# Tuning a minibinder against the ATP synthase epsilon chain

An exposed strand edge poses a mixed chemical problem. Its backbone offers hydrogen bonds, but water can make those too, and a binder must also accommodate the side chains alongside. At this site on the bacterial ATP synthase epsilon chain, they range from charged aspartate and glutamate to oily isoleucine and leucine.

Target sequence: MTKSLFFNFIISSITMHFTLVSISRKALEFTDIEWVTIPTRDGEITILLNHEPLITALVPGILIVRADSKDTSYAIGGGVAEITAENVIVTADMVEDGTSLDIDAIRAKKEEAQKLLEEYKNRGESMDMETYVELEQQFLKESAKEQLSIG

Starting 71-residue minibinder: DILERLRARFGPLELIAREGNVRAYASRRPDGTYRVLVMIRPRAVLHKPPGYSRARAEELAAELVRRYAAR

Structure prediction before any mutation:
């Protein structure tokens, strides 16, 4: 076996594949990526190649994938990332690429969610945890879309 | 390789916590606050915005290395 064939086999076995899945659009597939950055409650995690499994919950925020020396950003909702040695699969309840975002609608929804959170707190009522989580998630999703739109 | 890239981007890194194969580093900023970086896997880095005191960075680093070593 020539050195070239052996080298190509070794290089192929170290590439990383990335799949981004949501209900809102077709799955996005990236082969041979350099890295991906995902938003988690603990912070941003950048993955280049992982030899040990990791499953982590995602918070709404910005996902960045680098391939061919170019960064591509997405606004994502909450979800799960499953990381293995050569694969990263992100499943999120929203994926937006910024091409059809209406910044005025986004800011209105963000403001509405923030207002509802403040009203809930100010009334002194015991807040239902499910309702609080939903409002917080909506605020974070709109904030991520806003960040993607402005740049 | 990753540590070299992190040092080039954030300057000197000080190891401040570890558990198993998980290592946490601190990068000191000119204003005296710290950024925490955690190598949770050989090629995966968790990073947080800067602004922590030294004591808070150490507490956070210890918590994160325990959490990710158990995963």
């Amino acid at each position: 076996m020539t050195k070239s064939l052996f080298f190509n086999f070794i290089i192929s076995s170290i590439t990383m594949h990335f799949t981004l899945v949501s209900i809102s659009r077709k799955a996005l597939e990236f082969t041979d990526i350099e890295w991906v950055t995902i938003p988690t409650r603990d912070g941003e995690i950048t993955i280049l190649l992982n030899h040990e499994p990791l499953i982590t919950a995602l918070v709404p925020g910005i996902l960045i994938v680098r391939a061919d020396s170019k960064d591509t950003s997405y606004a994502i909702g909450g979800g799960v990332a499953e990381i293995t040695a050569e694969n990263v699969i992100v499943t999120a309840d929203m994926v937006e690429d910024g091409t059809s975002l209406d910044i005025d609608a986004i800011r209105a929804k963000k403001e509405e969610a923030q207002k509802l959170l403040e009203e809930y707190k100010n009334r002194g009522e015991s807040m239902d945890m499910e309702t609080y989580v939903e409002l917080e998630q909506q605020f974070l999703k709109e904030s991520a879309k806003e960040q993607l739109s402005i740049g | 390789d990753i540590l070299e890239r992190l040092r080039a981007r954030f300057g000197p890194l000080e190891l401040i916590a570890r558990e198993g194969n998980v290592r946490a580093y601190a990068s000191r900023r000119p204003d005296g606050t710290y950024r925490v970086l955690v190598m949770i896997r050989p090629r995966a880095v968790l990073h947080k915005p800067p602004g922590y005191s030294r004591a808070r960075a150490e507490e956070l680093a210890a918590e994160l290395v325990r959490r990710y070593a158990a995963r």

All structures and binding outcomes here come from computation, not from experiment.

In the starting model, the binder's fourth strand pairs with the target backbone at Glu44 and Thr46, while its second helix meets target Asp42. Every change is to the binder, and each mutant is made from and compared with the incumbent, the best design so far.

## Histidine in place of both Ile40 and Arg71

Are these two histidines bad news for binding? Yes, predicted binding suffers.

Binder Ile40, on the third strand, rests against target Ile45, whereas binder Arg71, at the chain's end, has no steady partner. The mutant cannot be placed reliably on the target. A polar ring may suit that oily contact poorly, though neither change is tested alone.

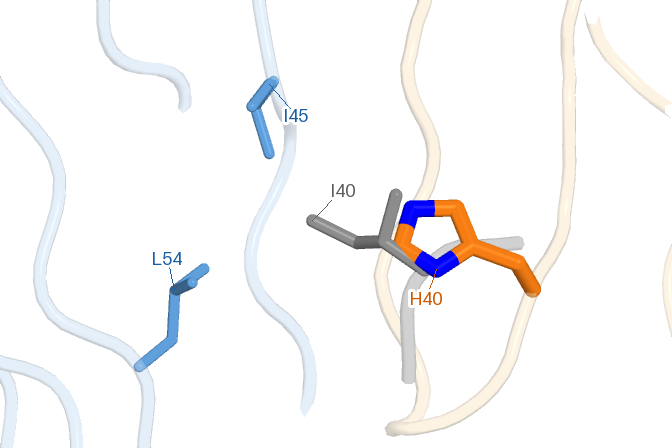
Histidine in place of Ile40 near target Ile45 and Leu54, with the old side chain gray, the new one orange and target residues blue. These views use one predicted model apiece and draw its polar contacts as dashes; the discussion ignores those that don't recur across predictions.

## Arginine in place of Val45, leucine in place of His47

If the budget covers only improved binders, does this pair qualify? It doesn't; predicted binding goes down.

Binder Val45 and His47, on the fourth strand, make backbone hydrogen bonds with target Thr46 and Glu44, respectively. No dependable bound arrangement emerges for the mutant. Both replacements could in principle keep those bonds, so side-chain fit probably matters at one or both positions.

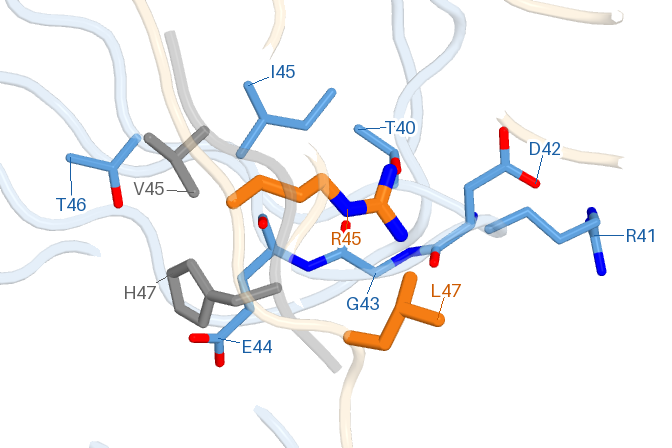
Arginine in place of Val45 and leucine in place of His47, overlaid on the earlier design's pose, with target residues Thr40 through Thr46.

## Lysine in place of both Ile2 and Arg41

In what direction, if any, do two lysines move binding? Downward, by prediction.

Binder Ile2, on the first helix, only grazes target Leu48. Binder Arg41, on the third strand, lies against target Asn50 and forms a salt bridge with target Glu52. Lysine keeps that positive charge, yet the mutant's placement is uncertain, and the contacts cannot tell which change is responsible.

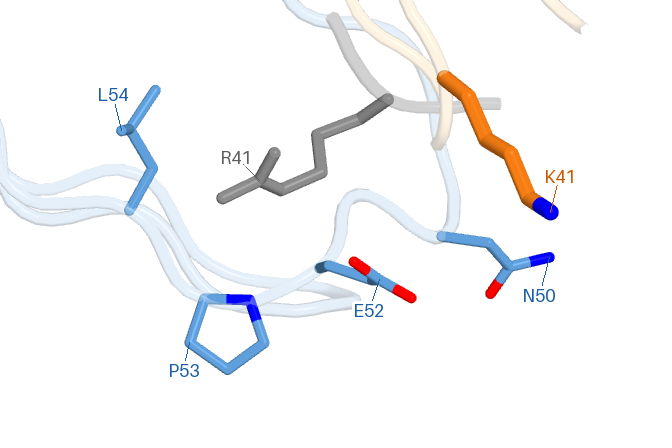
Lysine in place of Arg41, with target Asn50, Glu52, Pro53 and Leu54.

## Histidine in place of Asn21, phenylalanine in place of Ile40

Does this combination spell trouble? No, the news is neutral: predicted binding is about the same, and the incumbent stays.

Binder loop position 21 has no consistent partner either way, and binder Phe40 preserves the contact with target Ile45, suggesting room for another hydrophobic side chain. Elsewhere, binder Arg9 reaches target Trp35, Thr37 and Thr46, while some packing against target Asn50 and Asp42 disappears. These shifts may cancel.

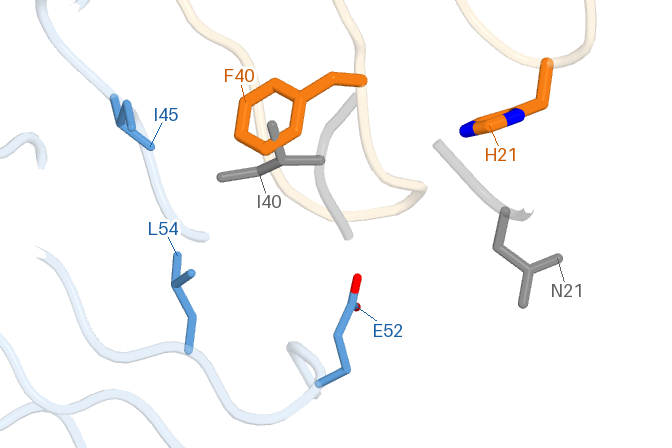
Phenylalanine in place of Ile40 and histidine in place of Asn21, with target Ile45, Glu52 and Leu54.

## Glutamine in place of Arg41, phenylalanine in place of Val45

With funds only for improvements, does this mutant qualify? It does; predicted binding goes up, and both changes carry forward.

Binder position 41 trades its salt bridge for hydrogen bonds to target Asn50 and the backbone of target Pro53. Binder Phe45 keeps valine's backbone bond and adds packing against target Thr46 and Leu48, although binder His47 stops packing against target Glu44. The larger ring plausibly buries more nonpolar surface, but this mutant cannot divide the credit.

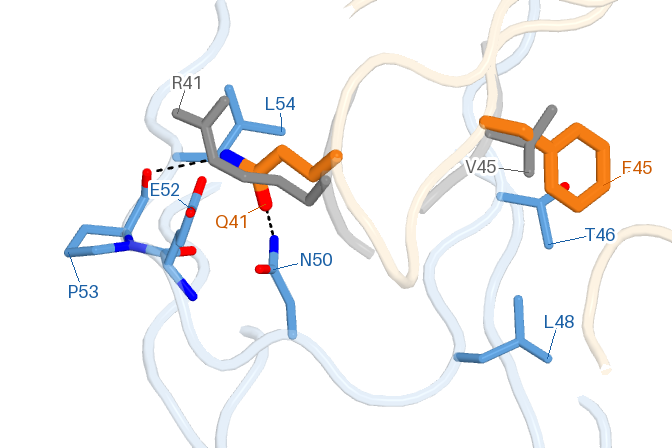
Glutamine in place of Arg41 and phenylalanine in place of Val45, with target Thr46, Leu48, Asn50, Glu52 and Pro53.

## Isoleucine in place of Leu46

Which way, if any, does this isomer move binding? Downward, in the model.

Binder Leu46, on the fourth strand, nestles against target Asp42, Gly43 and Ile45. With isoleucine, no convincing complex appears. The two are similarly oily, so shape is the likely cause: isoleucine branches closer to the backbone.

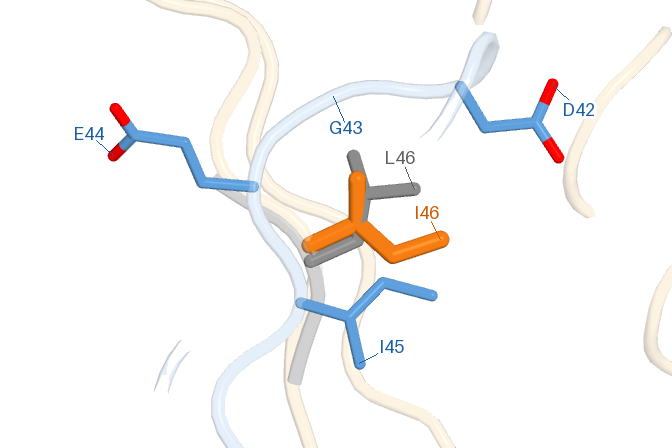
Isoleucine in place of Leu46, with target Asp42, Gly43, Glu44 and Ile45.

## Arginine in place of Leu64, alanine in place of Arg71

Is this pair bad news? Yes, predicted binding suffers badly.

In the incumbent, binder Leu64 on the second helix touches target Asp42, and binder Arg71 now hydrogen-bonds to the backbone of target Ile55. The mutant has no trustworthy docking position, despite offering the aspartate another positive charge. Disrupted helix packing or the lost terminal bond could be responsible.

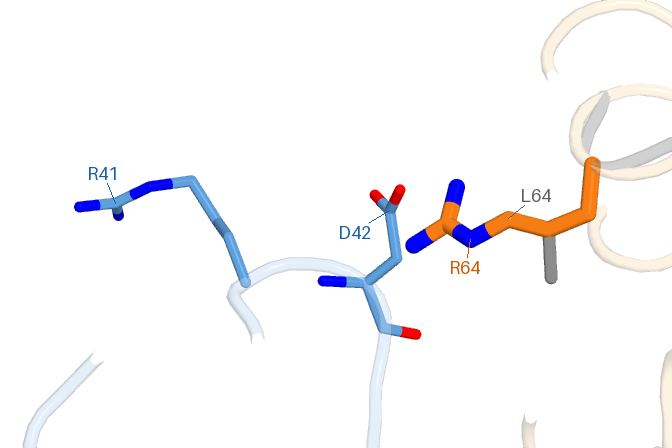
Arginine in place of Leu64, overlaid on the earlier design's pose, with target Arg41 and Asp42.

## Tyrosine in place of Arg5, isoleucine in place of Ala44

Do these changes earn a share of a budget reserved for gains? They don't; computed binding falls steeply.

Binder Arg5, on the first helix, just brushes target Leu48, while binder Ala44, on the fourth strand, sits against target Ile47. The mutant's binding mode is unresolved. Isoleucine may crowd a space that suits a methyl group, though the tyrosine could also contribute.

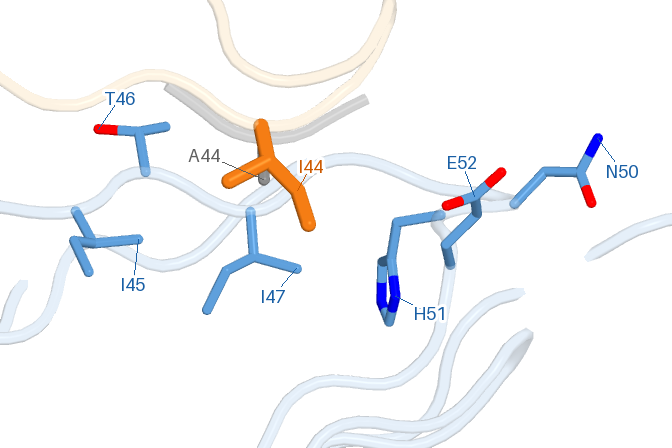
Isoleucine in place of Ala44, with target Ile45, Thr46, Ile47 and His51.

## Glycine in place of His47

In what direction, if any, does glycine move binding? Sharply downward, by prediction.

The incumbent's His47 holds target Glu44 through a backbone hydrogen bond. Glycine could make that bond too, but the mutant finds no reliable fit. Its flexibility probably destabilizes the strand that presents the backbone to the target.

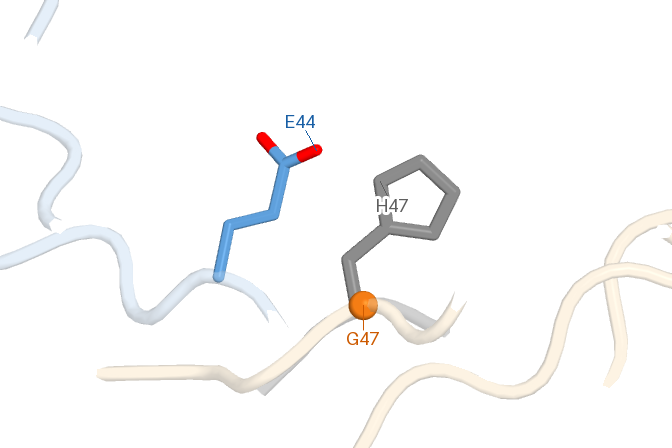
Glycine in place of His47, with target Glu44.

## Arginine in place of Lys48

Is exchanging these positive residues bad news? No, good news: predicted binding rises greatly, and this mutant becomes the incumbent.

Both residues, on the binder's fourth strand, lie against target Asp42 and hydrogen-bond to its backbone. Next door, binder His47 gains a hydrogen bond to target Glu44. Arginine's broad guanidinium group may settle this end of the strand, although the contacts hardly explain so large a gain.

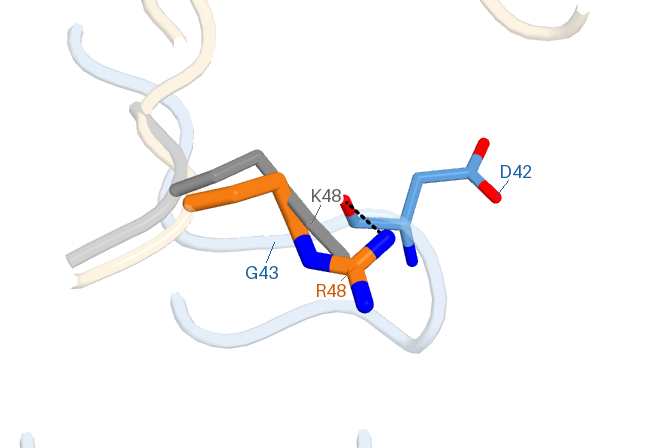
Arginine in place of Lys48, with target Asp42 and Gly43.

## Leucine in place of Phe45

If only improvements get funded, does leucine qualify? It doesn't; modelled binding drops a long way.

In this incumbent, binder Phe45 both pairs with the backbone of target Thr46 and presses against that residue. Leucine leaves the complex poorly defined. Hydrophobicity alone seems insufficient here, and the ring's reach or flat face may matter.

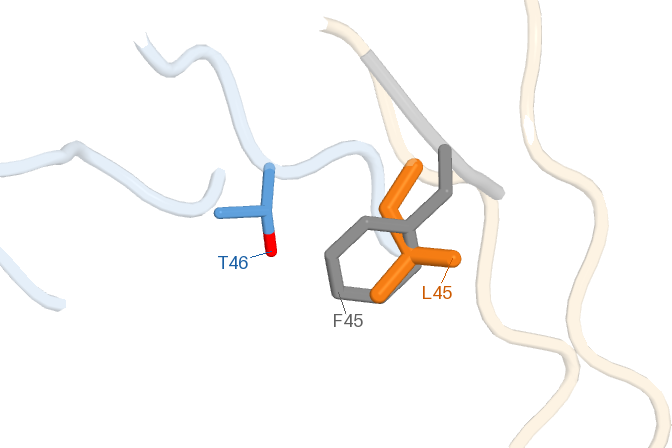
Leucine in place of Phe45, with target Thr46.

## Isoleucine in place of Leu46, alongside Arg48

Which way, if any, does this change move binding now that binder Arg48 is present? Downward again, the model predicts.

This time the mutant docks, and binder Ile46 touches target Asp42, Gly43 and Ile45 just as leucine does. The contacts don't explain the loss, but two setbacks suggest that leucine's shape fits better.

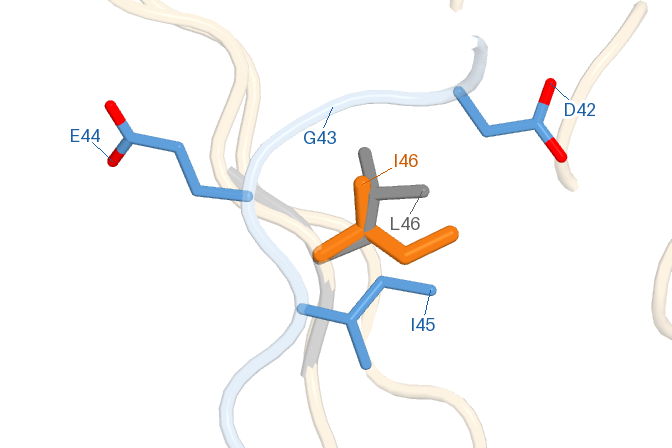
Isoleucine in place of Leu46, with target residues Asp42 through Ile45.

## Aspartate in place of Pro49, tyrosine in place of Arg67

Do these changes hurt? Yes, predicted binding suffers severely.

Binder Pro49, in a loop, skims target Glu44, and binder Arg67, on the second helix, forms a salt bridge with target Asp42. The mutant cannot be docked with confidence. Removing a positive charge and adding a negative one probably suits this acidic patch poorly, though the effects are not separated.

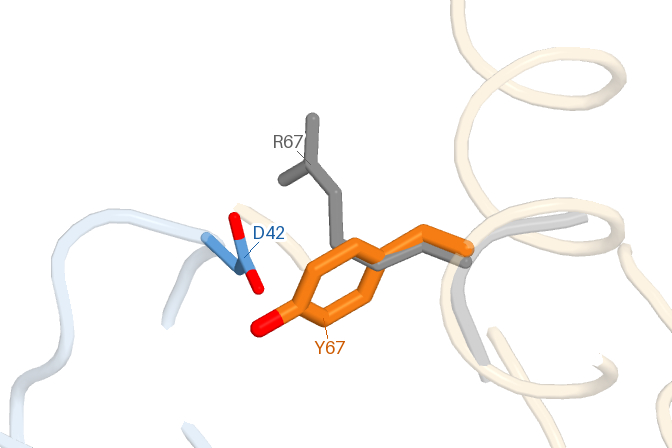
Tyrosine in place of Arg67, overlaid on the earlier design's pose, with target Asp42.

## Leucine in place of Ile2, arginine in place of His47

Does this pair make the cut when only gains count? It doesn't; expected binding goes down.

Binder Leu2 maintains the incumbent's packing against target Leu48. Binder Arg47 keeps the backbone bond to target Glu44 and replaces histidine's additional hydrogen bond with a salt bridge. However, binder Ala44 loses touch with target Ile47. An exposed salt bridge may not repay that lost packing, but either change could be at fault.

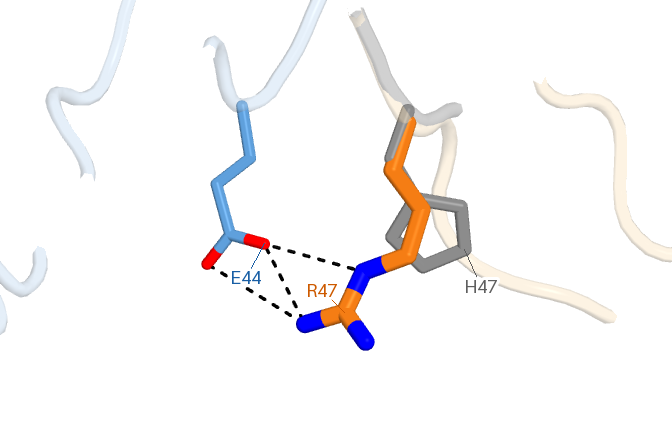
Arginine in place of His47, with target Glu44.

## Methionine in place of Ile2, phenylalanine in place of Arg5

In what direction, if any, do these first-helix changes move binding? Upward, by prediction, and both enter the incumbent.

Binder Met2 still meets target Leu48. Where binder Arg5 has no steady partner, phenylalanine lies against target Trp35 and Leu48. Binder Arg9 also settles against that tryptophan, while binder Leu46 leaves target Gly43. Covering the nonpolar patch plausibly helps, though neither change is isolated.

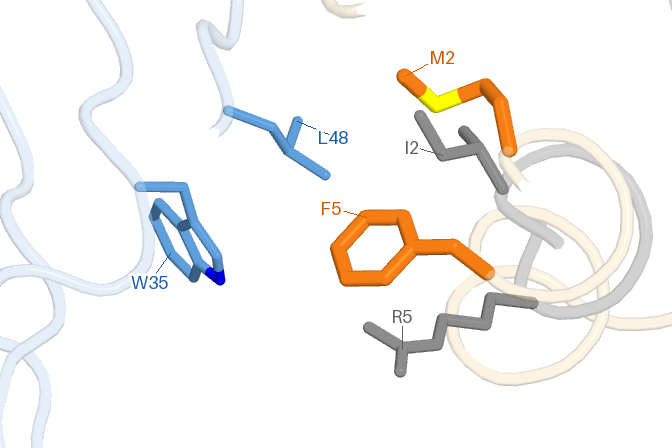
Methionine in place of Ile2 and phenylalanine in place of Arg5, with target Trp35 and Leu48.

## Isoleucine in place of Phe45

Is isoleucine here bad news? Yes, predicted binding suffers greatly.

Binder Ile45 retains the backbone bond to target Thr46 but loses the ring's packing against target Thr46 and Leu48. Binder His47 also loses a hydrogen bond to target Glu44, and contacts gained with target Pro53, Gly43 and Asp42 apparently do not compensate. As with leucine, an aliphatic side chain seems unable to replace the ring.

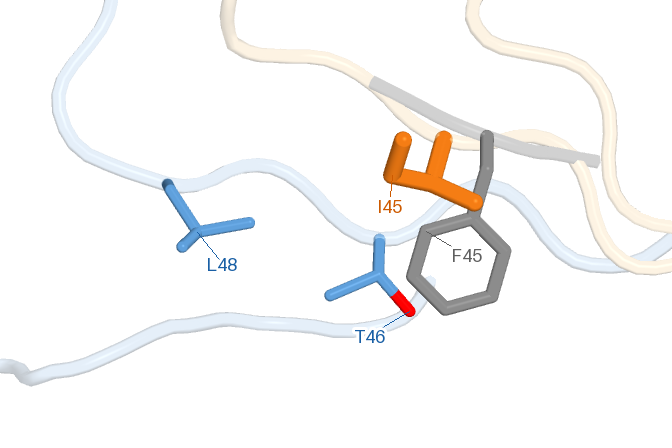
Isoleucine in place of Phe45, with target Thr46 and Leu48.

## What this target wants from a binder

The best design overall carries Met2, Phe5, Gln41, Phe45 and Arg48. It is predicted to bind far better than the starting design, with a confidently modelled interface.

Final sequence: DMLEFLRARFGPLELIAREGNVRAYASRRPDGTYRVLVMIQPRAFLHRPPGYSRARAEELAAELVRRYAAR

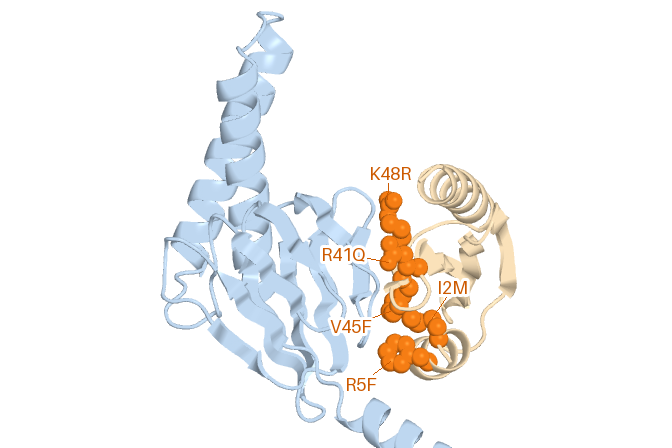
The whole final complex, with the target pale blue, the binder pale orange and side chains that differ from the start as orange spheres.

The predictions favor a binder strand and adjoining loop that pair with the backbone of target Glu44, Thr46 and Leu48. Along that binder strand, single changes support an aromatic ring at 45, leucine at 46, histidine over glycine at 47, and arginine over lysine at 48.

Paired changes give more tentative guidance. They favor a binder with a hydrophobic residue at 40, glutamine at 41 and a small side chain at 44. They also favor binder Met2 and Phe5 over the patch formed by target Trp35 and Leu48, and binder Leu64 and Arg67 beside target Asp42.

The predictions argue against aliphatic replacements for binder Phe45, isoleucine in place of Leu46 and glycine in place of His47. Less certainly, they discourage bulk at binder position 44 and added negative charge near target Asp42 and Glu44.